A leucine sits on a loop of the target, just after an asparagine, an aspartate and a histidine, offering a hydrophobic side chain in polar surroundings. The target is a plasmid pRiA4b Orf3-like domain-containing protein from Cysteiniphilum, possibly just one domain of it, and the binder is a helical minibinder of 83 residues. All structures and changes in binding here are predictions, not measurements.

Target sequence: MSEIWNIKIQVLDSYKKCEVKSTMTLEELCPFILKIFKFDNDHLHEFYMGKRTSRPYGDNVIKFKSHQESEITLDHLFPNDEQLNLFLHFDFGDSWIFRVMKYKKDATYNSRAKYPRVVSSVGENPMQYPEYEDDVY

Starting binder: SKKRRIFMIEVLEEIAELLMREEVKELIKKKSSDEVADILIEELKKKFKLTKKDVKYFRAVIKFIIEQNDLEALRKHIRRLKQ

In silico complex, binder last:
């Protein structure tokens, strides 16, 4: 049985504490993040590892190829000696960056719960498409 | 909107077609991903009306697929959009 981990997923000032299987793949993680923040999964994405302030095009990031996402699990990435965070770069035009961190304490398995799940939320979800997004130059 | 989604799919399909062309594969061997993306954006402008935001997005898509060397990632994305 996979361990259940507490993770934090943050975009801008909004974050959610989630309980997920330690064996959750990156392929599973992307649609979960988008679903819980109520984003349409309508753009390409890329996962990368970096320091808390890392940018997707920065020099000191570890990028994952799309075809690797079904093989890479959270327990392959955490813990790590560099204390790196996992990032989802979603939509290469609008550049939404979701930061994923593992909490030290694991969650207690609940046989009546479905995983992955959100256990708490702070802040409102950002709006993926504000009403007047298409400004003219 | 449904019209915007259809447009997105059509441009992405053209990008996939362009990346399969032998002359583009040769360009990828000789030029940076930035240079190839700029060339392909100019080809796309011949067929599609692209806003500045569209160019930013599709240019990034072209670079991403070239740098990953993974055209199948683009094809899977297109299939998901069509569902």
């Amino acid at each position: 049985m996979s361990e259940i981990w507490n993770i934090k997923i943050q975009v801008l000032d909004s974050y959610k504490k989630c309980e997920v299987k330690s064996t959750m793949t990156l392929e599973e993680l992307c649609p979960f993040i988008l679903k819980i923040f109520k984003f349409d999964n309508d753009h390409l994405h890329e996962f990368y590892m970096g320091k808390r302030t890392s940018r997707p095009y920065g020099d000191n990031v570890i990028k994952f190829k799309s075809h690797q996402e079904s093989e890479i699990t959270l327990d392959h990435l955490f813990p790590n000696d560099e204390q790196l965070n996992l990032f989802l770069h979603f939509d290469f035009g609008d550049s939404w960056i979701f930061r994923v961190m593992k909490y030290k304490k694991d969650a207690t398995y609940n046989s009546r719960a479905k995983y992955p799940r959100v256990v708490s939320s702070v802040g409102e979800n950002p709006m993926q498409y504000p009403e007047y997004e298409d400004d003219v130059y | 909107s449904k019209k915007r989604r259809i447009f997105m799919i059509e441009v992405l399909e053209e990008i996939a077609e362009l990346l399969m062309r032998e002359e583009v594969k040769e360009l990828i061997k000789k030029k940076s991903s930035d240079e190839v993306a700029d060339i392909l954006i100019e080809e796309l402008k011949k067929k599609f009306k692209l806003t500045k935001k569209d160019v930013k997005y599709f240019r990034a898509v072209i670079k991403f697929i070239i740098e990953q060397n993974d055209l199948e990632a683009l094809r899977k994305h297109i299939r998901r959009l069509k569902q």

That leucine is the target's Leu44. The binder approaches with helices 4 and 5, which also reach the target's Phe92, Lys65 and Ser66. Each round alters the working design, the best so far, and every swap is in the binder.

We begin with valine 61 to threonine, and the binder is predicted to perform like the starting design. Both side chains rest against target Leu44 from helix 4. Threonine has nearly the shape of valine, which probably lets it fill the same space despite its hydroxyl. Valine stays.

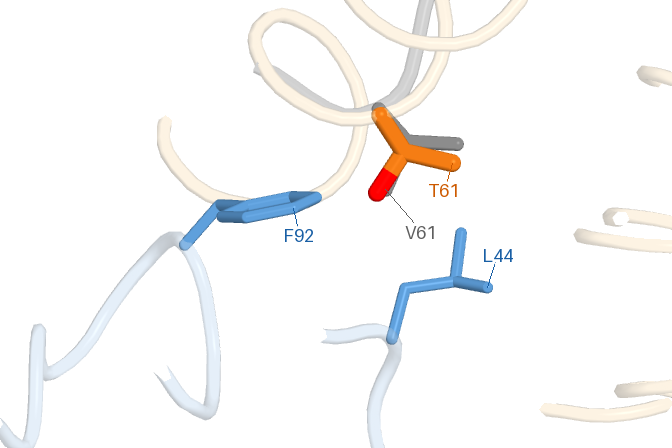
Valine 61 to threonine near target Leu44 and Phe92, with the old side chain gray, the new one orange and the target's residues blue. Throughout, dashed lines are the polar contacts of just the one model drawn; the description keeps to bonds found in a majority of the models.

With valine 61 to phenylalanine and leucine 81 to alanine, predicted binding drops sharply. The old residues touch target Leu44 and Asp42, respectively, but the variant cannot be placed reliably on the target. Crowding at 61 and lost contact at 81 are both plausible causes, and neither swap is kept.

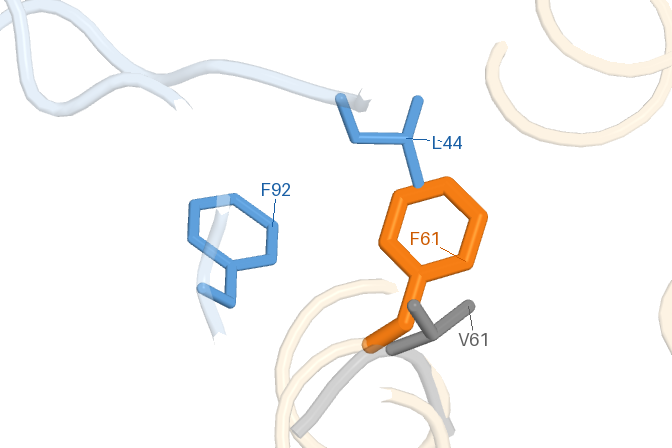
Valine 61 to phenylalanine near target Leu44 and Phe92, with the variant laid onto the earlier design's pose.

The alanine 60 to valine variant probably binds worse, in the model. Either residue meets target Phe92 from helix 4, but the binder's Lys53 loses its salt bridges to target Asp94 and Glu133. A branched side chain may sit less comfortably here, so alanine remains.

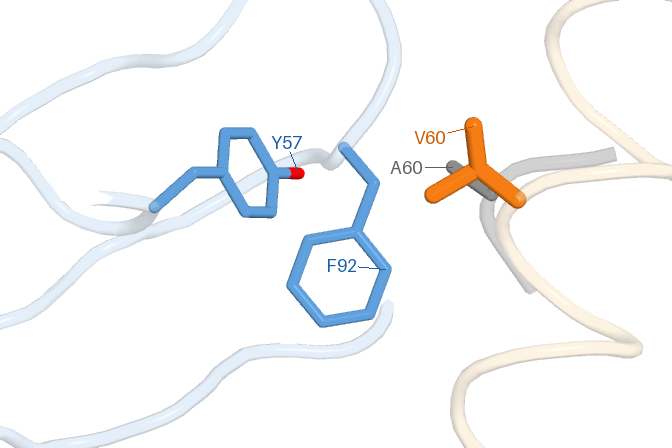
Alanine 60 to valine, with the target's Tyr57 and Phe92.

Relative to the working design, alanine 16 to valine is predicted to bind better. Neither residue makes lasting contact with the target from helix 1, and binder Lys53 even loses its bridge to target Glu133. The contacts do not explain the gain, though tighter packing within the binder might. Val16 joins the working design.

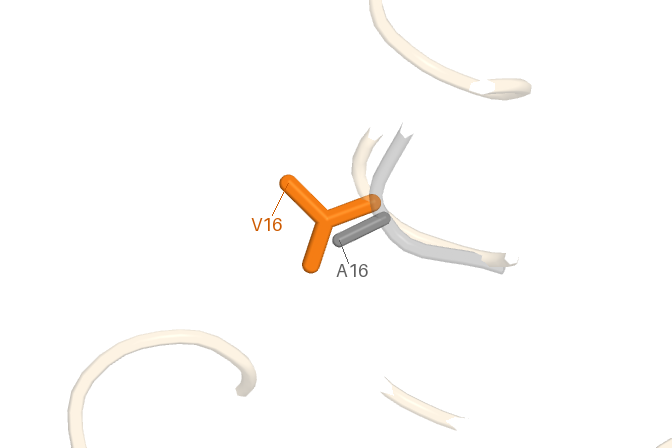
Alanine 16 to valine, with no target residue close enough to be drawn.

Glutamine 68 to serine seems not to matter for predicted binding. On helix 4, glutamine lies along target Lys65 and hydrogen bonds to target Ser66, whereas serine only grazes the lysine. A hydrogen bond that water can replace may be worth little. Glutamine is retained.

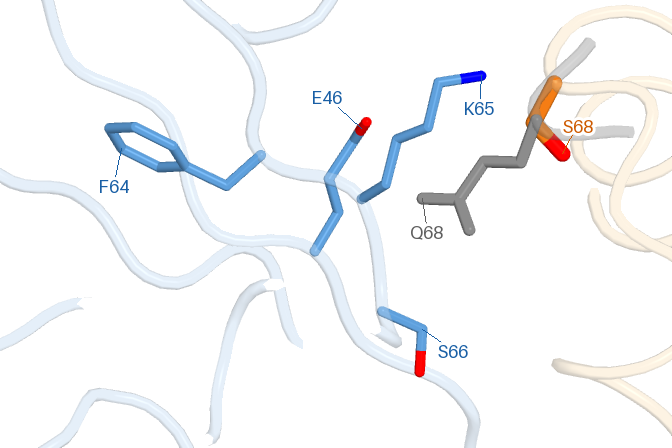
Glutamine 68 to serine, with target Glu46, Phe64, Lys65 and Ser66.

Next come leucine 12 to phenylalanine and alanine 73 to leucine, and the binder is predicted to outperform the working design. Position 12, on helix 1, has no stable target contact either way. On helix 5, Leu73 settles against target Ser66, which alanine hardly reaches.

Binder Tyr57 also gains a hydrogen bond to target His43, and binder Phe64 reaches target Leu44, while binder Lys53, Lys56 and Ala60 lose contacts around target residues 92 to 94. The credit belongs to the pair, and both swaps carry forward.

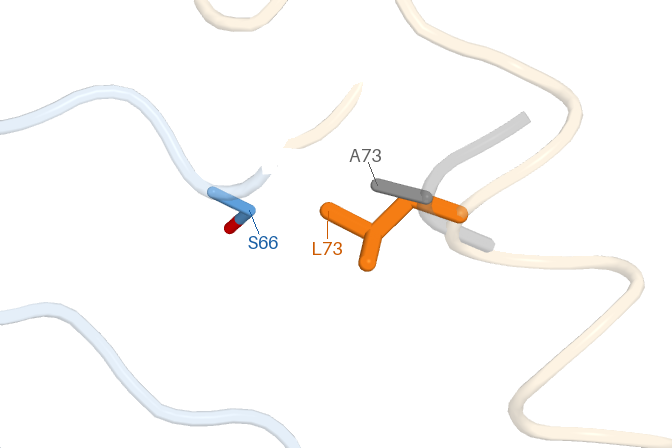
Alanine 73 to leucine beside target Ser66.

Given valine 61 to methionine, computed binding falls steeply. Methionine still touches target Leu44, and binder Ile65 and His77 even add contacts. Since threonine is tolerated and both larger residues appear in much poorer variants, the space at 61 is probably tight. We keep valine.

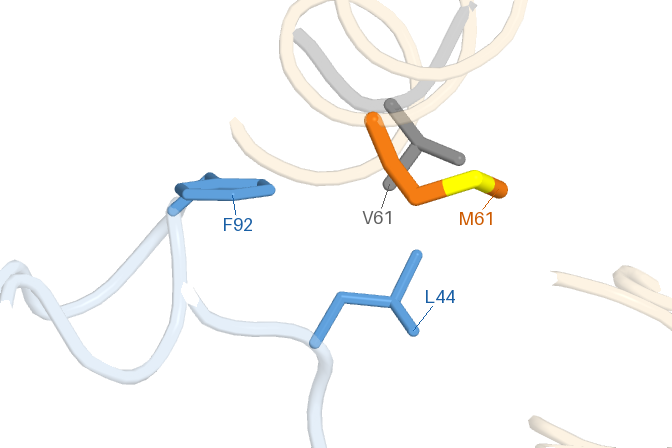
Valine 61 to methionine near target Leu44 and Phe92.

The leucine 73 to glycine variant is expected to bind far worse. Its contact with target Ser66 vanishes, as do the links from binder Tyr57 and Phe64 that arrived with Leu73, although binder Lys53 and Lys56 regain theirs. Leucine probably helps seat the binder, but glycine also destabilizes helices, so two effects may be mixed. Leucine stays.

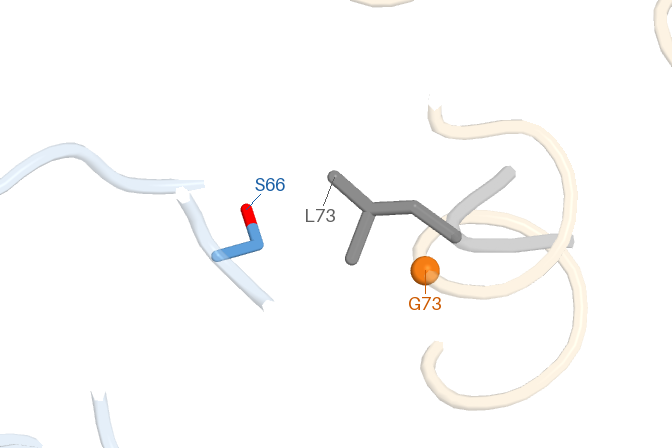
Leucine 73 to glycine beside target Ser66.

Compared with the working design, phenylalanine 64 to tryptophan probably binds much worse, by prediction. From helix 4, phenylalanine spans target Leu44, Glu46 and Phe92. Tryptophan keeps the hydrophobic partners but loses Glu46, and its larger ring may fit poorly between them. The swap is dropped.

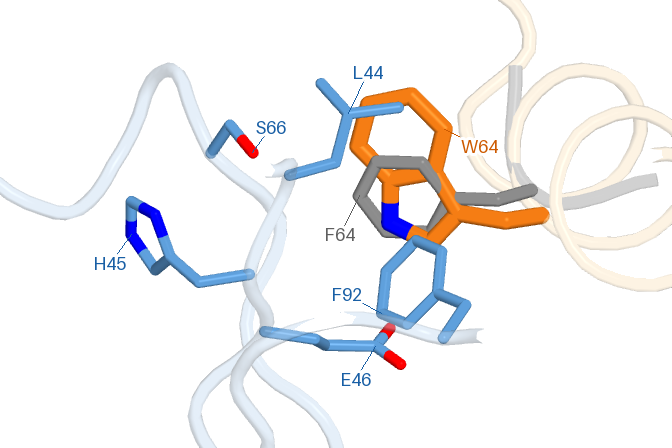
Phenylalanine 64 to tryptophan among target Leu44, His45, Glu46, Ser66 and Phe92.

Aspartate 70 to alanine seems to hurt modelled binding badly. This loop aspartate only brushes target His67, and alanine makes no lasting contact. Binder Tyr57 loses its hydrogen bond to target His43, but other contacts return, so the interface hardly explains so large a loss. Aspartate may help shape the turn into helix 5, and it remains.

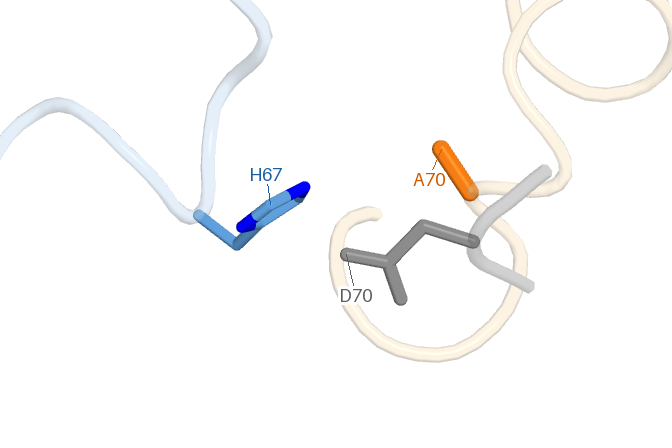
Aspartate 70 to alanine near target His67.

With glutamate 67 to phenylalanine and glutamine 68 to glutamate, the binder is predicted to underperform the working design. At 67, a backbone hydrogen bond to target Lys65 gives way to packing against target Lys63 and Lys65. Glu68 preserves glutamine's contacts but brings a negative charge close to target Glu46. Repulsion is a reasonable suspect, though this round cannot separate the swaps. Both are discarded.

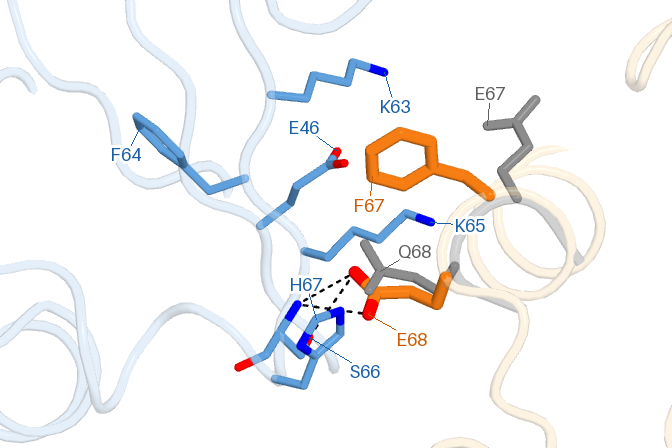
Glutamine 68 to glutamate and glutamate 67 to phenylalanine, with target Glu46, Lys63, Lys65 and Ser66.

Predicted binding rises with methionine 8 to arginine. From helix 1, methionine only skims target Asp42 and His43. Arginine forms a salt bridge with Asp42, hydrogen bonds to its backbone and lies against His43. A long, positive side chain suits this acidic spot on the loop, which likely accounts for the gain. Arg8 enters the working design.

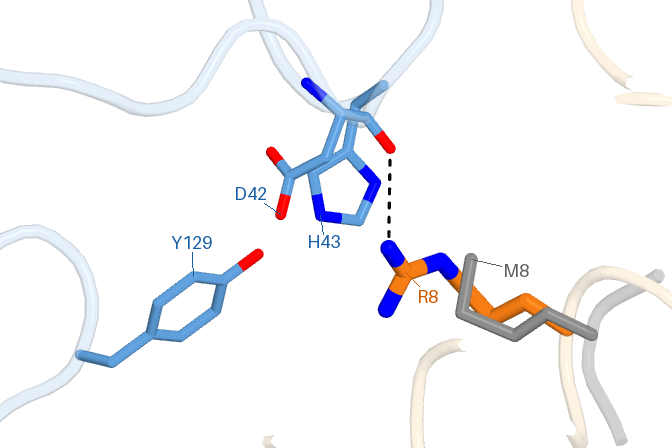
Methionine 8 to arginine, with target Asp42, His43 and Tyr129.

The arginine 80 to phenylalanine variant is expected to bind about equally well. On helix 5, arginine both lies against target Asn41 and hydrogen bonds to it. Phenylalanine keeps only the packing, suggesting that covering the asparagine can be enough. Arginine stays.

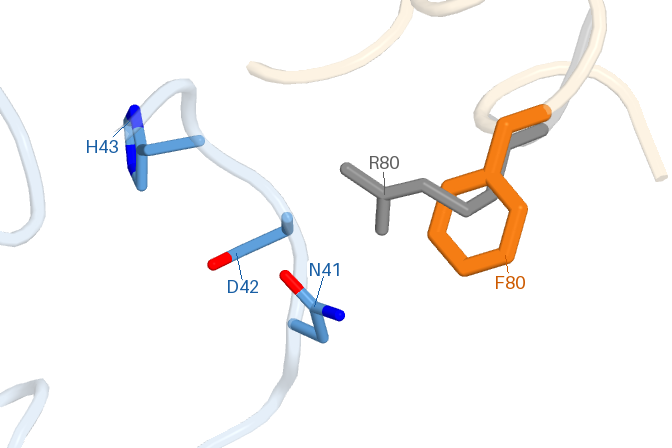
Arginine 80 to phenylalanine, with target Asn41, Asp42 and His43.

Against the working design, tyrosine 57 to valine with leucine 81 to lysine is predicted to bind far worse. The tyrosine, on helix 4, hydrogen bonds to target His43 and nestles among His43, Phe92 and Gly93, while valine scarcely reaches Gly93. Lys81 trades packing against target Asp42 for a hydrogen bond to its backbone. The binder shifts, and its Arg8 loses hold of the target loop. Losing the ring is a likely cause, but lysine may contribute. Neither swap is kept.

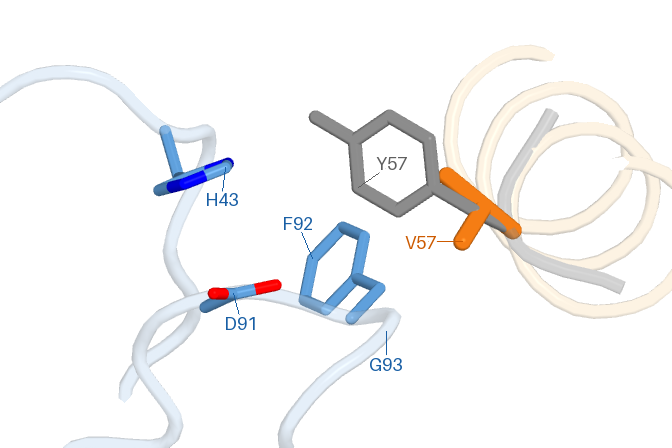
Tyrosine 57 to valine, with target His43, Asp91, Phe92 and Gly93.

Phenylalanine 64 to methionine, together with histidine 77 to leucine, seems to leave computed binding unchanged. Met64 holds target Leu44 and Phe92 but misses Glu46, as tryptophan does, so bulk may explain the tryptophan result better than that lost contact. On helix 5, Leu77 keeps histidine's partners, target His43 and Leu44, and adds Asp42. The working design stands.

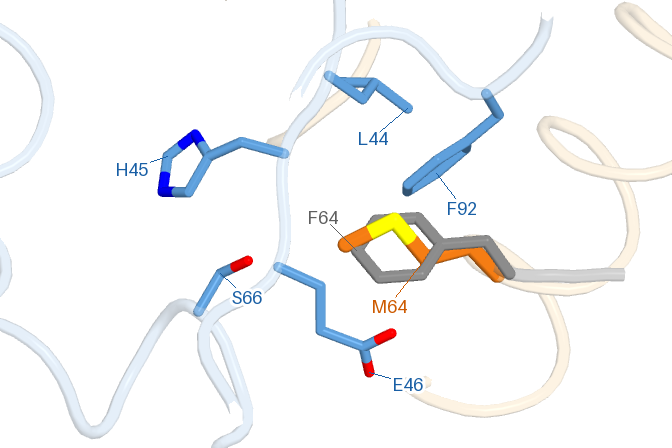
Phenylalanine 64 to methionine among target Leu44, His45, Glu46, Ser66 and Phe92.

With histidine 77 to leucine alone, the binder is predicted to match the working design. Leucine again covers target Asp42, His43 and Leu44, so this position apparently needs packing more than histidine's polarity. The result also suggests that Met64 is roughly neutral in the previous round. Histidine remains.

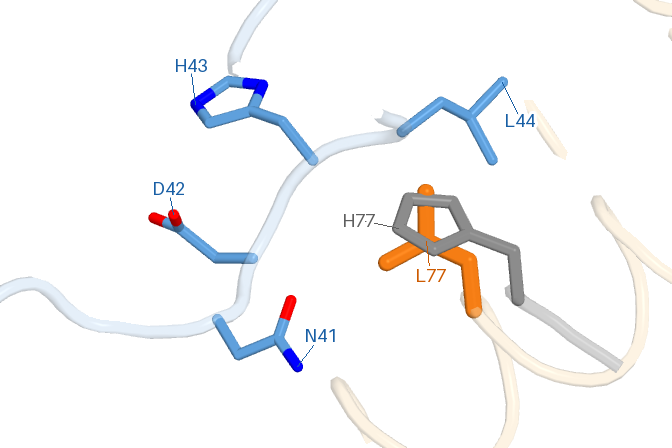
Histidine 77 to leucine, with target Asn41, Asp42, His43 and Leu44.

Given phenylalanine 64 to leucine and leucine 74 to isoleucine, modelled binding drops. Leu64 touches target Glu46 and Phe92 but loses Leu44, and Ile74 gives up helix 5's faint contact with Leu44 at that position. Binder Leu73 reaches it instead, yet poorer coverage of the target leucine may still be the cost. Either swap could be responsible, and both are dropped.

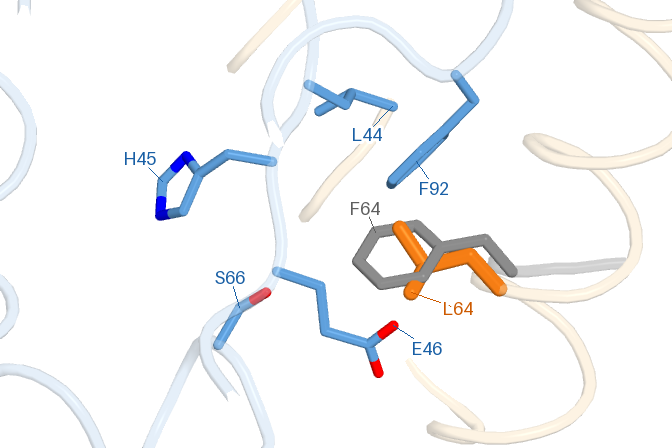
Phenylalanine 64 to leucine among target Leu44, His45, Glu46, Ser66 and Phe92.

The variant with arginine 8 to proline and glutamine 68 to tyrosine probably binds far worse, in the model. Proline loses arginine's grip on target Asp42 and His43 and may distort helix 1. Tyr68 lies against target Glu46 and Lys65, without the hydrogen bonds to Ser66. The binder moves, parting its Tyr57 from target Phe92 and its Phe64 from target Leu44. Proline is the likelier cause, though it is not isolated. Neither swap stays.

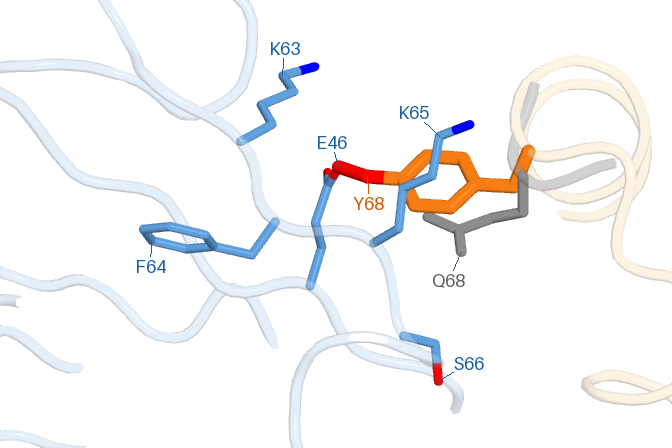
Glutamine 68 to tyrosine, with target Glu46, Lys63, Phe64, Lys65 and Ser66.

Relative to the working design, leucine 74 to tyrosine with arginine 80 to histidine is expected to bind worse. Tyr74 makes fuller contact with target Leu44, while His80 retains only a backbone hydrogen bond to target Asn41. Crowding at 74 or the loss of packing at 80, which phenylalanine preserves, could explain it. The working design is unchanged.

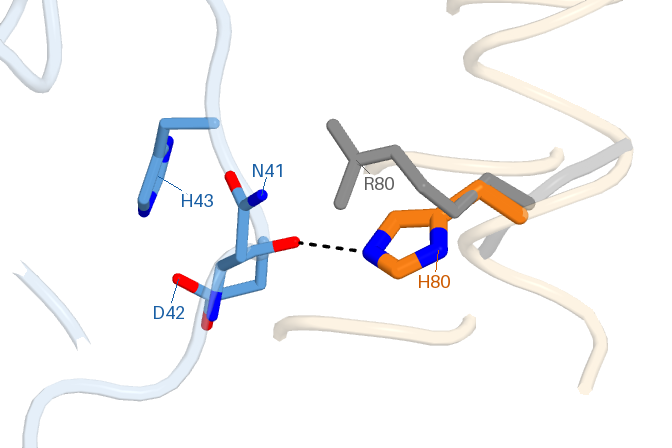
Arginine 80 to histidine, with target Asn41, Asp42 and His43.

The best design overall carries methionine 8 to arginine, leucine 12 to phenylalanine, alanine 16 to valine and alanine 73 to leucine. It is predicted to bind far better than the start, with a confidently modelled interface.

Final binder: SKKRRIFRIEVFEEIVELLMREEVKELIKKKSSDEVADILIEELKKKFKLTKKDVKYFRAVIKFIIEQNDLELLRKHIRRLKQ

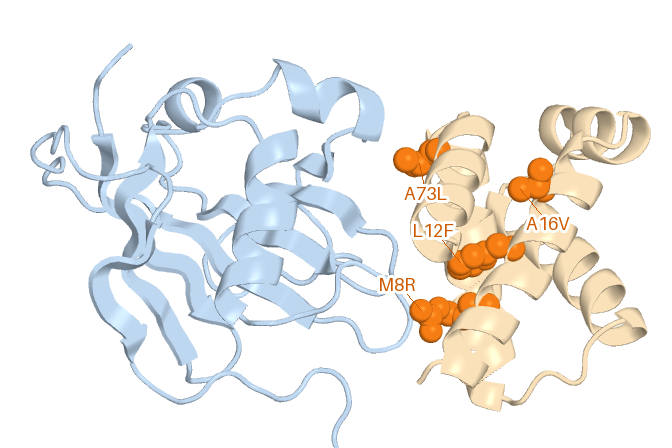
The whole final complex, with the target pale blue, the binder pale orange and the side chains that differ from the start as orange spheres.

The predictions favor a binder that fits closely around the target's loop from Asn41 to Leu44. Around target Leu44, they favor a compact residue at binder position 61, phenylalanine or perhaps methionine at 64, and histidine or leucine at 77. Arginine at 8 pairs with target Asp42, tyrosine at 57 links target His43 to Phe92, and leucine at 73 covers target Ser66. Position 80 accepts arginine or phenylalanine against target Asn41, and the hydrogen bonds from 68 appear dispensable. With little or no target contact, Val16 and Asp70 are also favored, as is Phe12 in company with Leu73.

The predictions disfavor extra bulk at binder positions 60, 61 and 64, and glycine at 73. Less certainly, because these swaps come in pairs, they warn against proline at 8, removing the ring at 57, and placing a negative charge beside target Glu46.